# A Nanobody on the Helix and Strand Face of a Glutaredoxin-like Protein

## The surface being covered

The target is a glutaredoxin-like protein from Spizellomycetales, and the chain used here may be only one domain of it. The binder covers a patch made from several pieces. A helix supplies E50, W51, R53, K54 and Y55, and the loop after it adds M56, F57 and D58. Beyond these lie the strand residues H63, K67, L68 and M71, with D66 and H72 in neighbouring loops. The patch is therefore mixed: basic side chains on the helix, an aromatic and an acid in the loop, and a partly greasy strand.

The binder is a nanobody, numbered sequentially along the chain shown and not by an antibody scheme. All structures and outcomes below were computed, not measured, so every effect on binding is a prediction drawn from models.

Target sequence: MRPRLSPTLTLFTKQYCGLCESAKETILRVQQKVPFVLTEVDIEQPANKEWLRKYMFDVPVLHAGDKLVGMHRFTEREVEAWVQSDEISQGNKT

Starting binder sequence: QVQLQESGGGLVQPGGSLRLSCAASGRTVSFDIMSWFRQAPGKEREFVAVARWSRGKTFYADSVQGRFTVSRDDAKNTVYLQMNSLKPEDTAVYYCAIDDLYTPKPPPDYWGQGTQVTVSA

Modelled complex:
């Protein structure tokens, strides 16, 4: 039986985005209670032009692993649920 | 499955105008995120414009801002790229493309075959 991988959340944001700031605060509060990796992607950075094209009108956007799980607004309860779903998806197949 | 077909390309003199069309057909595809790209010979494909129709938002590459405009006709399931004040550097094959917003990858999911635009004196 393989050990579980750490769940990964990726948050897509841009500067001067109030919803993005609120979403990050929510995710960080969940991270105090539940372990996971948080990666941020600033879609306005030059390397992220395809993400900018796709998400510029919808940030914040959140992925859990390879799955889009939420956008715009989300709650601590939703984030916790998405982390648990990602753990199950990653963790128990050999 | 989705099929996209571009049309309206051709040869035009500098300063001229063209209107490209992209007709979509096939199964239930959200046409909410539609993009135009172009590729000149020997160069990488580059972004031209994107529209998020449900939000009434558009965004253009700096090189075409103020000269190119996207629009759509919902009744015909067709989007347009109006290209004005054309320059030789606008010469390329132009592609329309559709994203599914909920696909967690950055490249568009569906592409047309392309239409050639040539701007030459």
């Amino acid at each position: 039986m393989r050990p579980r991988l750490s769940p990964t959340l990726t948050l897509f944001t841009k500067q001067y985005c109030g919803l993005c700031e609120s979403a990050k605060e929510t995710i960080l509060r969940v991270q105090q209670k539940v372990p996971f990796v948080l990666t941020e992607v600033d879609i306005e950075q030059p390397a992220n032009k395809e993400w900018l094209r796709k998400y510029m009108f919808d940030v914040p956007v959140l992925h859990a692993g390879d799955k889009l799980v939420g956008m715009h607004r989300f709650t601590e309860r939703e984030v916790e649920a998405w982390v648990q779903s990602d753990e199950i998806s990653q963790g128990n197949k050999t | 499955q989705v099929q996209l077909q571009e049309s309206g390309g051709g040869l035009v003199q500098p300063g001229g105008s063209l209107r490209l069309s992209c007709a979509a057909s096939g199964r239930t595809v959200s046409f909410d995120i539609m993009s135009w790209f172009r590729q000149a010979p020997g160069k990488e494909r580059e972004f031209v414009a994107v529209a998020r129709w449900s939000r009434g938002k558009t965004f253009y590459a700096d090189s075409v801002q103020g000269r190119f405009t996207v629009s759509r006709d919902d009744a015909k399931n067709t989007v347009y790229l109006q290209m004005n004040s054309l320059k030789p550097e606008d010469t390329a094959v132009y592609y329309c493309a559709i994203d599914d917003l909920y696909t967690p990858k950055p490249p568009p999911d569906y592409w047309g075959q392309g239409t050639q635009v040539t701007v030459s004196a």

In the starting model, CDR1 and two framework phenylalanines, F37 and F47, met the target's R53. CDR2 reached the loop from M56 to D58, and the long CDR3 ran along the helix and over to the strand. Each trial below changed the parent sequence, meaning the best design so far, by one swap.

## R53 on the helix, and the strand beyond

Trial 1 was P108A, near the end of CDR3. In the parent sequence, the binder's P108 packed against the target's R53. Think of P108A as a downgrade to predicted binding, and a large one; the parent sequence was kept. No trustworthy placement emerged for A108, so its contacts cannot be described. Alanine is smaller than proline and lacks its rigid ring, which may have cost the binder its support against R53.

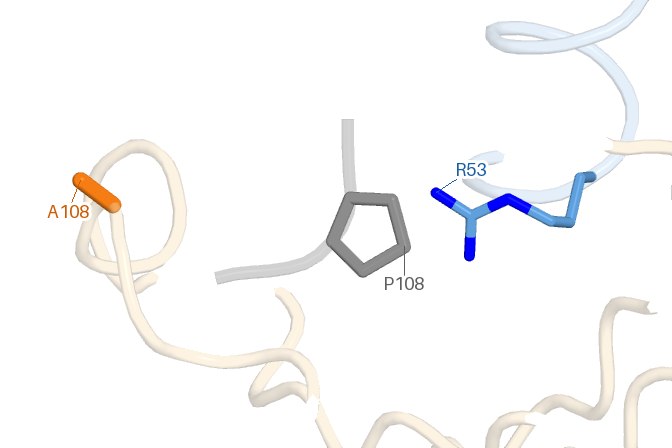
Close-up of P108A laid onto the earlier design's pose, with the old side chain in gray, the new one in orange and the target's R53 in blue. Dashes in these pictures mark polar contacts in a single prediction; the text goes by what most predictions agree on, which may be fewer bonds.

Trial 2 moved to CDR1 with S35G. The binder's S35 had made a hydrogen bond to the target's R53. After S35G, the binder is predicted to bind much more loosely, and the parent sequence stood. The model gave no dependable position for G35. Glycine has no side chain to offer a hydrogen bond, so the loss of serine's hydroxyl is a reasonable, though inferred, cause.

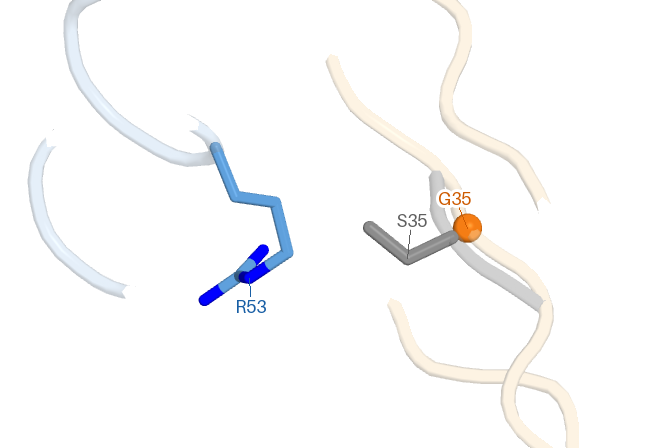
Close-up of S35G laid onto the earlier design's pose, with the target's R53.

Trial 3 was P104Q, in the part of CDR3 that lies over the strand side of the patch. There the binder's P104 packed on the target's D66 and K67. Consider P104Q: relative to the parent sequence, the predicted affinity for the target was lowered, and the swap was dropped. Where Q104 sits could not be settled. Glutamine replaces a compact, nonpolar ring with a flexible polar chain, which may have suited this packing spot less well.

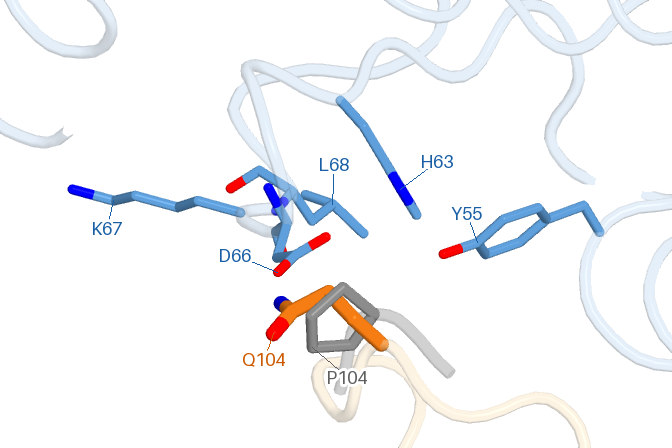
Close-up of P104Q, with the target's Y55, H63, D66, K67 and L68.

Trial 4 returned to CDR1 with S35K, again replacing the serine that was hydrogen-bonded to the target's R53. S35K is worth a look, because it was predicted to impair binding to the target severely; the parent sequence stayed in place. K35 had no reliable modelled position. Lysine is much larger than serine and brings a positive charge towards an arginine, so crowding or repulsion is a likely explanation. Like glycine, it also lacks the hydroxyl.

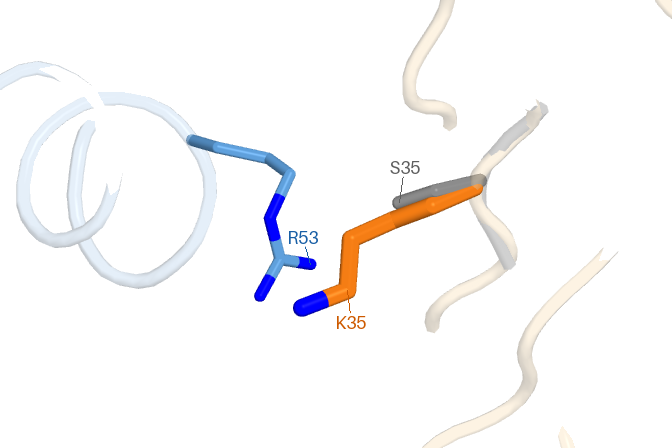
Close-up of S35K laid onto the earlier design's pose, with the target's R53.

## The F57 loop and the K54 side of the helix

Trial 5 was K57F in CDR2. The binder's K57 packed on the target's F57, a residue that happens to share its number. The predicted change in binding for K57F was a decrease, and a large one, so lysine remained. The pose of the new phenylalanine was too uncertain to read. Two aromatic rings can often pack well together, so the contacts do not explain this result.

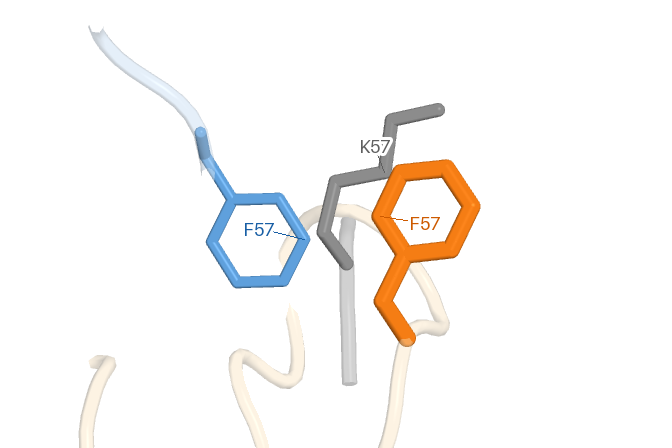
Close-up of K57F, with the target's F57.

Trial 6 was K105D in CDR3. The binder's K105 made only light contact with the target's W51 and K54. The K105D variant, set against the parent sequence, was predicted to be a much weaker binder of the target, and it was not carried forward. D105 could not be placed with confidence. An acid near the target's K54 might have been expected to help, so the known contacts leave the size of the loss unexplained.

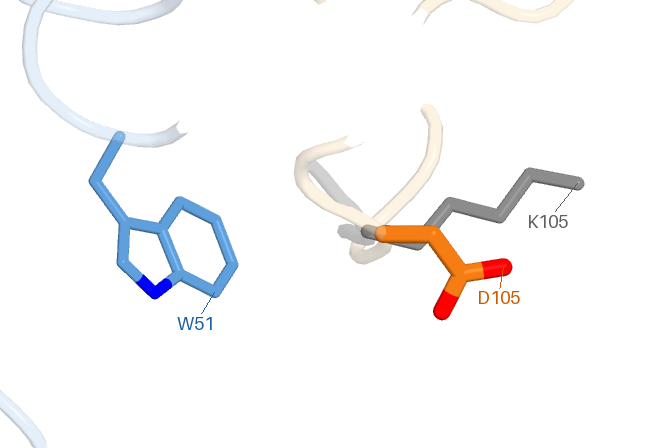
Close-up of K105D, with the target's W51.

Trial 7 was T103W, also in CDR3. Here the binder's T103 used its backbone, not its side chain, to hydrogen-bond to the target's K54. Think of T103W as a steep downgrade in predicted binding; threonine was retained. The modelling left W103 without a convincing location. Tryptophan is far bulkier than threonine, and its broad ring system may have disturbed a stretch of loop that needed to lie close to the helix.

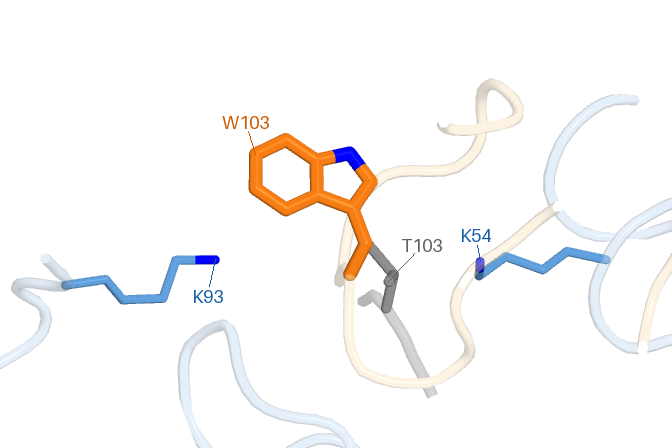
Close-up of T103W, with the target's K54 and K93.

## From strand residue L68 back to the helix

Trial 8 was Y102I. In the parent sequence, the binder's Y102 packed its side chain on the target's L68. After Y102I, the binder is predicted to bind more tightly, so the swap was carried forward and the design bearing it became the parent sequence. I102 now met L68 through a hydrogen bond between the two backbones. Elsewhere on the binder, I33 and D99 gained packing on the target's K54, and L101 gained packing on L68. In exchange, D100 and T103 lost their backbone hydrogen bonds to K54, and L101 left M71. Isoleucine is smaller than tyrosine, which may have let the loop settle closer to the strand.

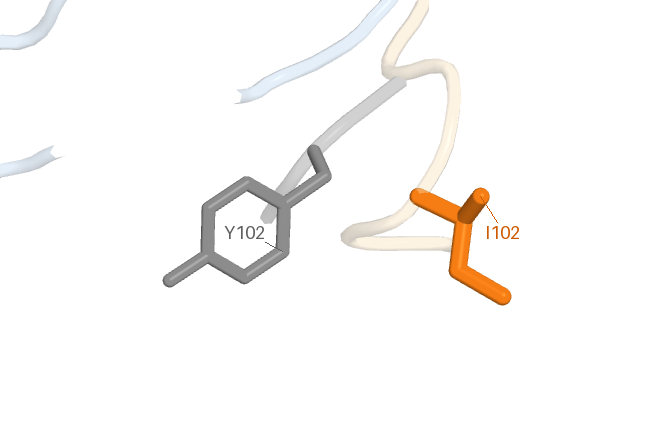
Close-up of Y102I, with the old binder laid onto the new pose; no target residue is close enough to be drawn.

Trial 9 was V50W, in CDR2. The binder's V50 packed on the target's R53. Consider V50W: relative to the parent sequence, the predicted affinity for the target was sharply lowered, and valine was kept. W50 had no well-defined pose. The likeliest reason is size, since tryptophan needs much more room than valine.

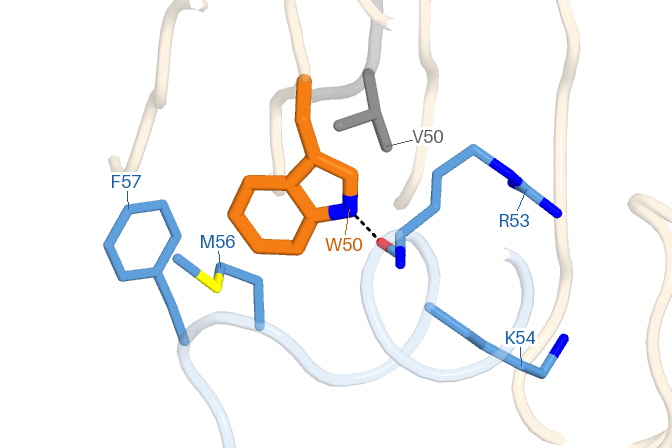
Close-up of V50W, with the target's R53, K54, M56 and F57.

Trial 10 was I33L, in CDR1. The binder's I33 packed on the target's K54. I33L is worth a look, because it was predicted to improve binding to the target. It was carried forward, making I33L/Y102I the parent sequence. L33 kept the packing on K54, while the binder's V50 gained contact with the target's F57. The two side chains are equally greasy and differ only in shape, so a slightly better fit is the most that can be inferred.

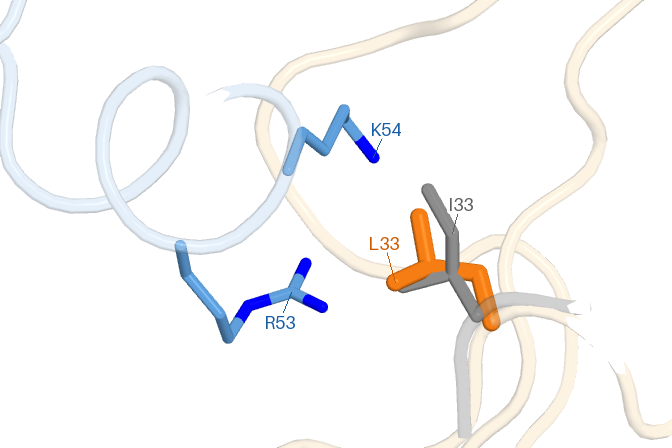
Close-up of I33L, with the target's R53 and K54.

## The end of CDR3 and the D58 loop

Trial 11 was P108M, at the CDR3 proline that packed on the target's R53. The predicted change in binding for P108M was a large decrease, and proline stayed. M108 could not be located reliably. Methionine is nonpolar and longer than alanine, yet it fared no better in kind than P108A had. Both swaps remove proline's rigid ring, which may be what this position needs.

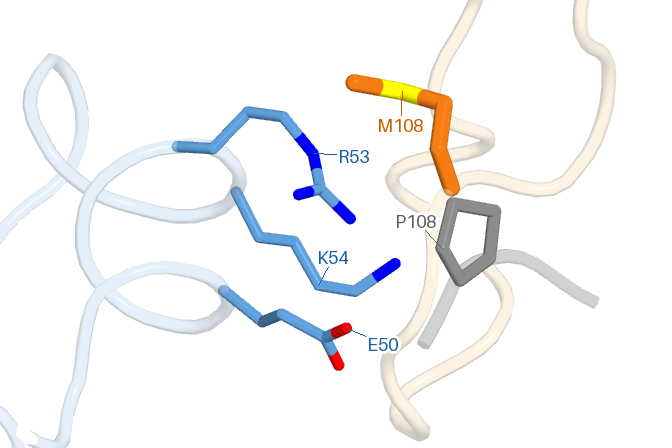
Close-up of P108M, with the target's E50, R53 and K54.

Trial 12 was K105L. By this stage the binder's K105 made a backbone hydrogen bond to the target's K54. The K105L variant, set against the parent sequence, was predicted to be an equivalent binder of the target, and it was not adopted. L105 kept the same backbone bond. Because that bond does not depend on the side chain, losing lysine's charge probably mattered little.

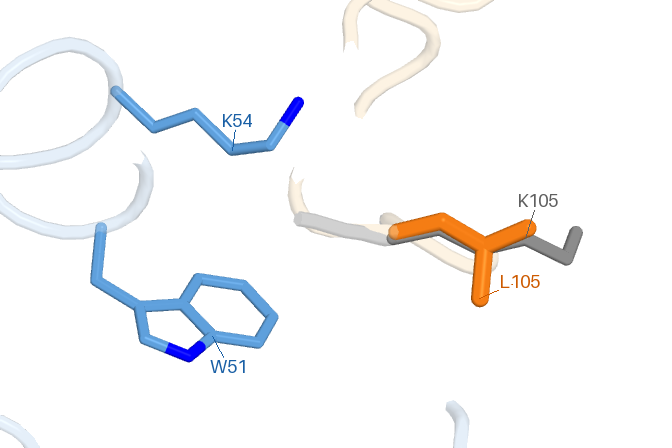
Close-up of K105L, with the target's W51 and K54.

Trial 13 was R55H, in CDR2. The binder's R55 formed a salt bridge with the target's D58 and a hydrogen bond to its H72. Think of R55H as neutral for predicted binding; arginine was retained. H55 gave up the link to H72 but still hydrogen-bonded to D58. Keeping a polar partner for that acid may have been enough to offset the loss.

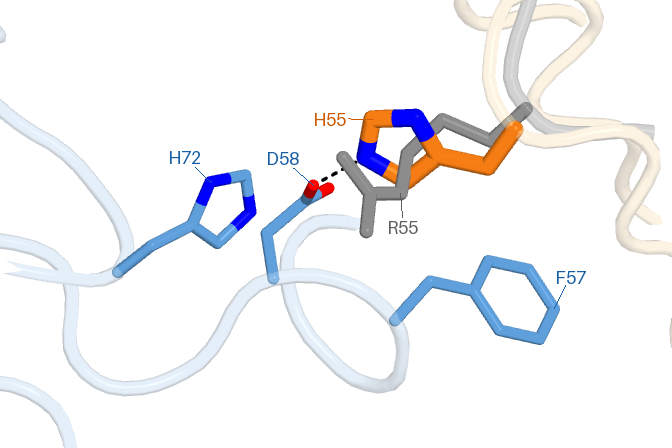
Close-up of R55H, with the target's F57, D58 and H72.

## CDR3 along the helix

Trial 14 was P107N. The binder's P107 only grazed the target's E50, R53 and K54. After P107N, the binder is again predicted to bind more tightly, so the swap was kept and the parent sequence became I33L/Y102I/P107N. N107 itself still made only slight contact, with E50 and R53. The larger changes lay elsewhere: L101 moved its packing from the target's L68 to K54, T103 exchanged packing on D66 for a backbone hydrogen bond to K54, P104 gained packing on D66, and I102 lost its backbone bond to L68. With gains and losses so mixed, the contacts do not clearly explain the improvement.

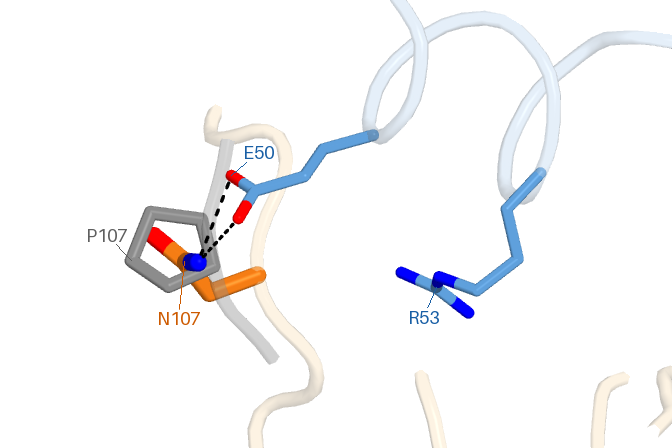
Close-up of P107N, with the target's E50 and R53.

Trial 15 was T103K. The binder's T103 again held the target's K54 through a backbone hydrogen bond. Consider T103K: relative to the parent sequence, the predicted affinity for the target was neither raised nor lowered, and threonine remained. K103 preserved the backbone bond, although L101 lost its packing on K54. A flexible lysine could probably point away from the helix, which a bulky tryptophan may do less easily.

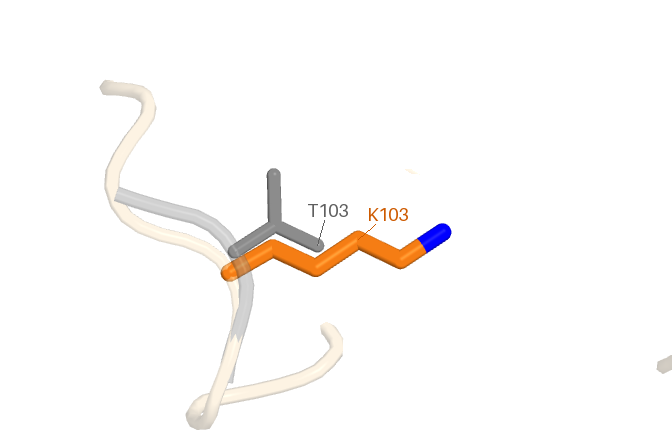
Close-up of T103K; no target residue is close enough to be drawn.

Trial 16 was P106V. The binder's P106 packed on the target's E50 and W51, and its backbone hydrogen-bonded to R53. P106V is worth a look, because it was predicted to impair binding to the target; proline was kept. V106 still packed on E50 and W51, but the bond to R53 was gone. T103 also lost its bond to K54, and P104 shifted from D66 and K67 to L68. Losing two backbone hydrogen bonds to the helix plausibly outweighed the packing that remained.

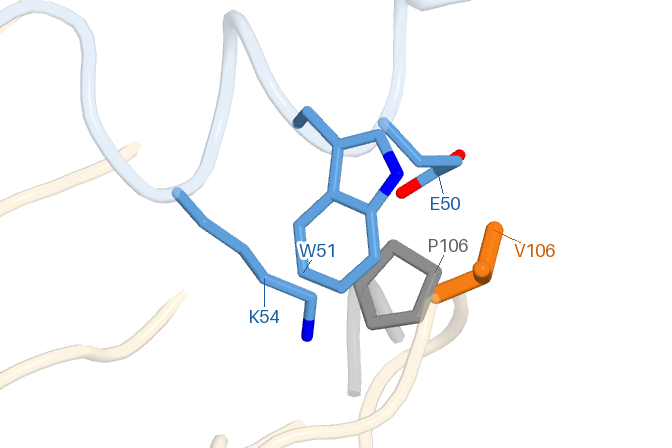
Close-up of P106V, with the target's E50, W51 and K54.

The best design overall was therefore I33L/Y102I/P107N, predicted to bind far better than the starting binder. Its modelled interface carries moderate confidence.

Final binder sequence: QVQLQESGGGLVQPGGSLRLSCAASGRTVSFDLMSWFRQAPGKEREFVAVARWSRGKTFYADSVQGRFTVSRDDAKNTVYLQMNSLKPEDTAVYYCAIDDLITPKPNPDYWGQGTQVTVSA

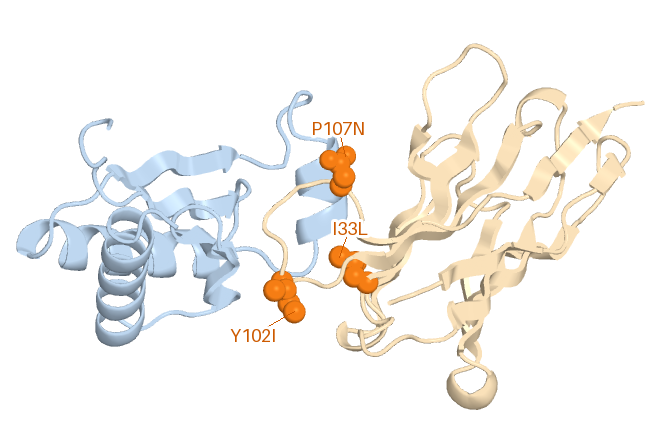
The whole final complex, with the target in pale blue, the binder in pale orange and the side chains that differ from the start as orange spheres.

## What this target wants from a binder

The predictions favor a binder that grips the helix at R53 and K54 and also reaches the F57 and D58 loop. For R53, they favor a small hydroxyl side chain at position 35, a compact nonpolar one at 50, and proline at 106 and 108. Glycine or lysine at 35, tryptophan at 50, and alanine or methionine at 108 were all predicted to be costly.

For K54, leucine at 33 was favored over isoleucine. Positions 103 and 105 contribute through their backbones, so they tolerate some side chains, but not tryptophan at 103 or aspartate at 105. Near F57, lysine at 57 was preferred to phenylalanine, for reasons still unclear. Facing D58, arginine or histidine at 55 served about equally well.

Towards the strand, proline at 104 was favored over glutamine, and isoleucine at 102 over tyrosine. Asparagine at 107 was also favored, though its own contacts are slight. The broadest caution is against forcing bulk or new charge into close-fitting positions, since a swap that looks attractive on paper can still be predicted to weaken the whole interface.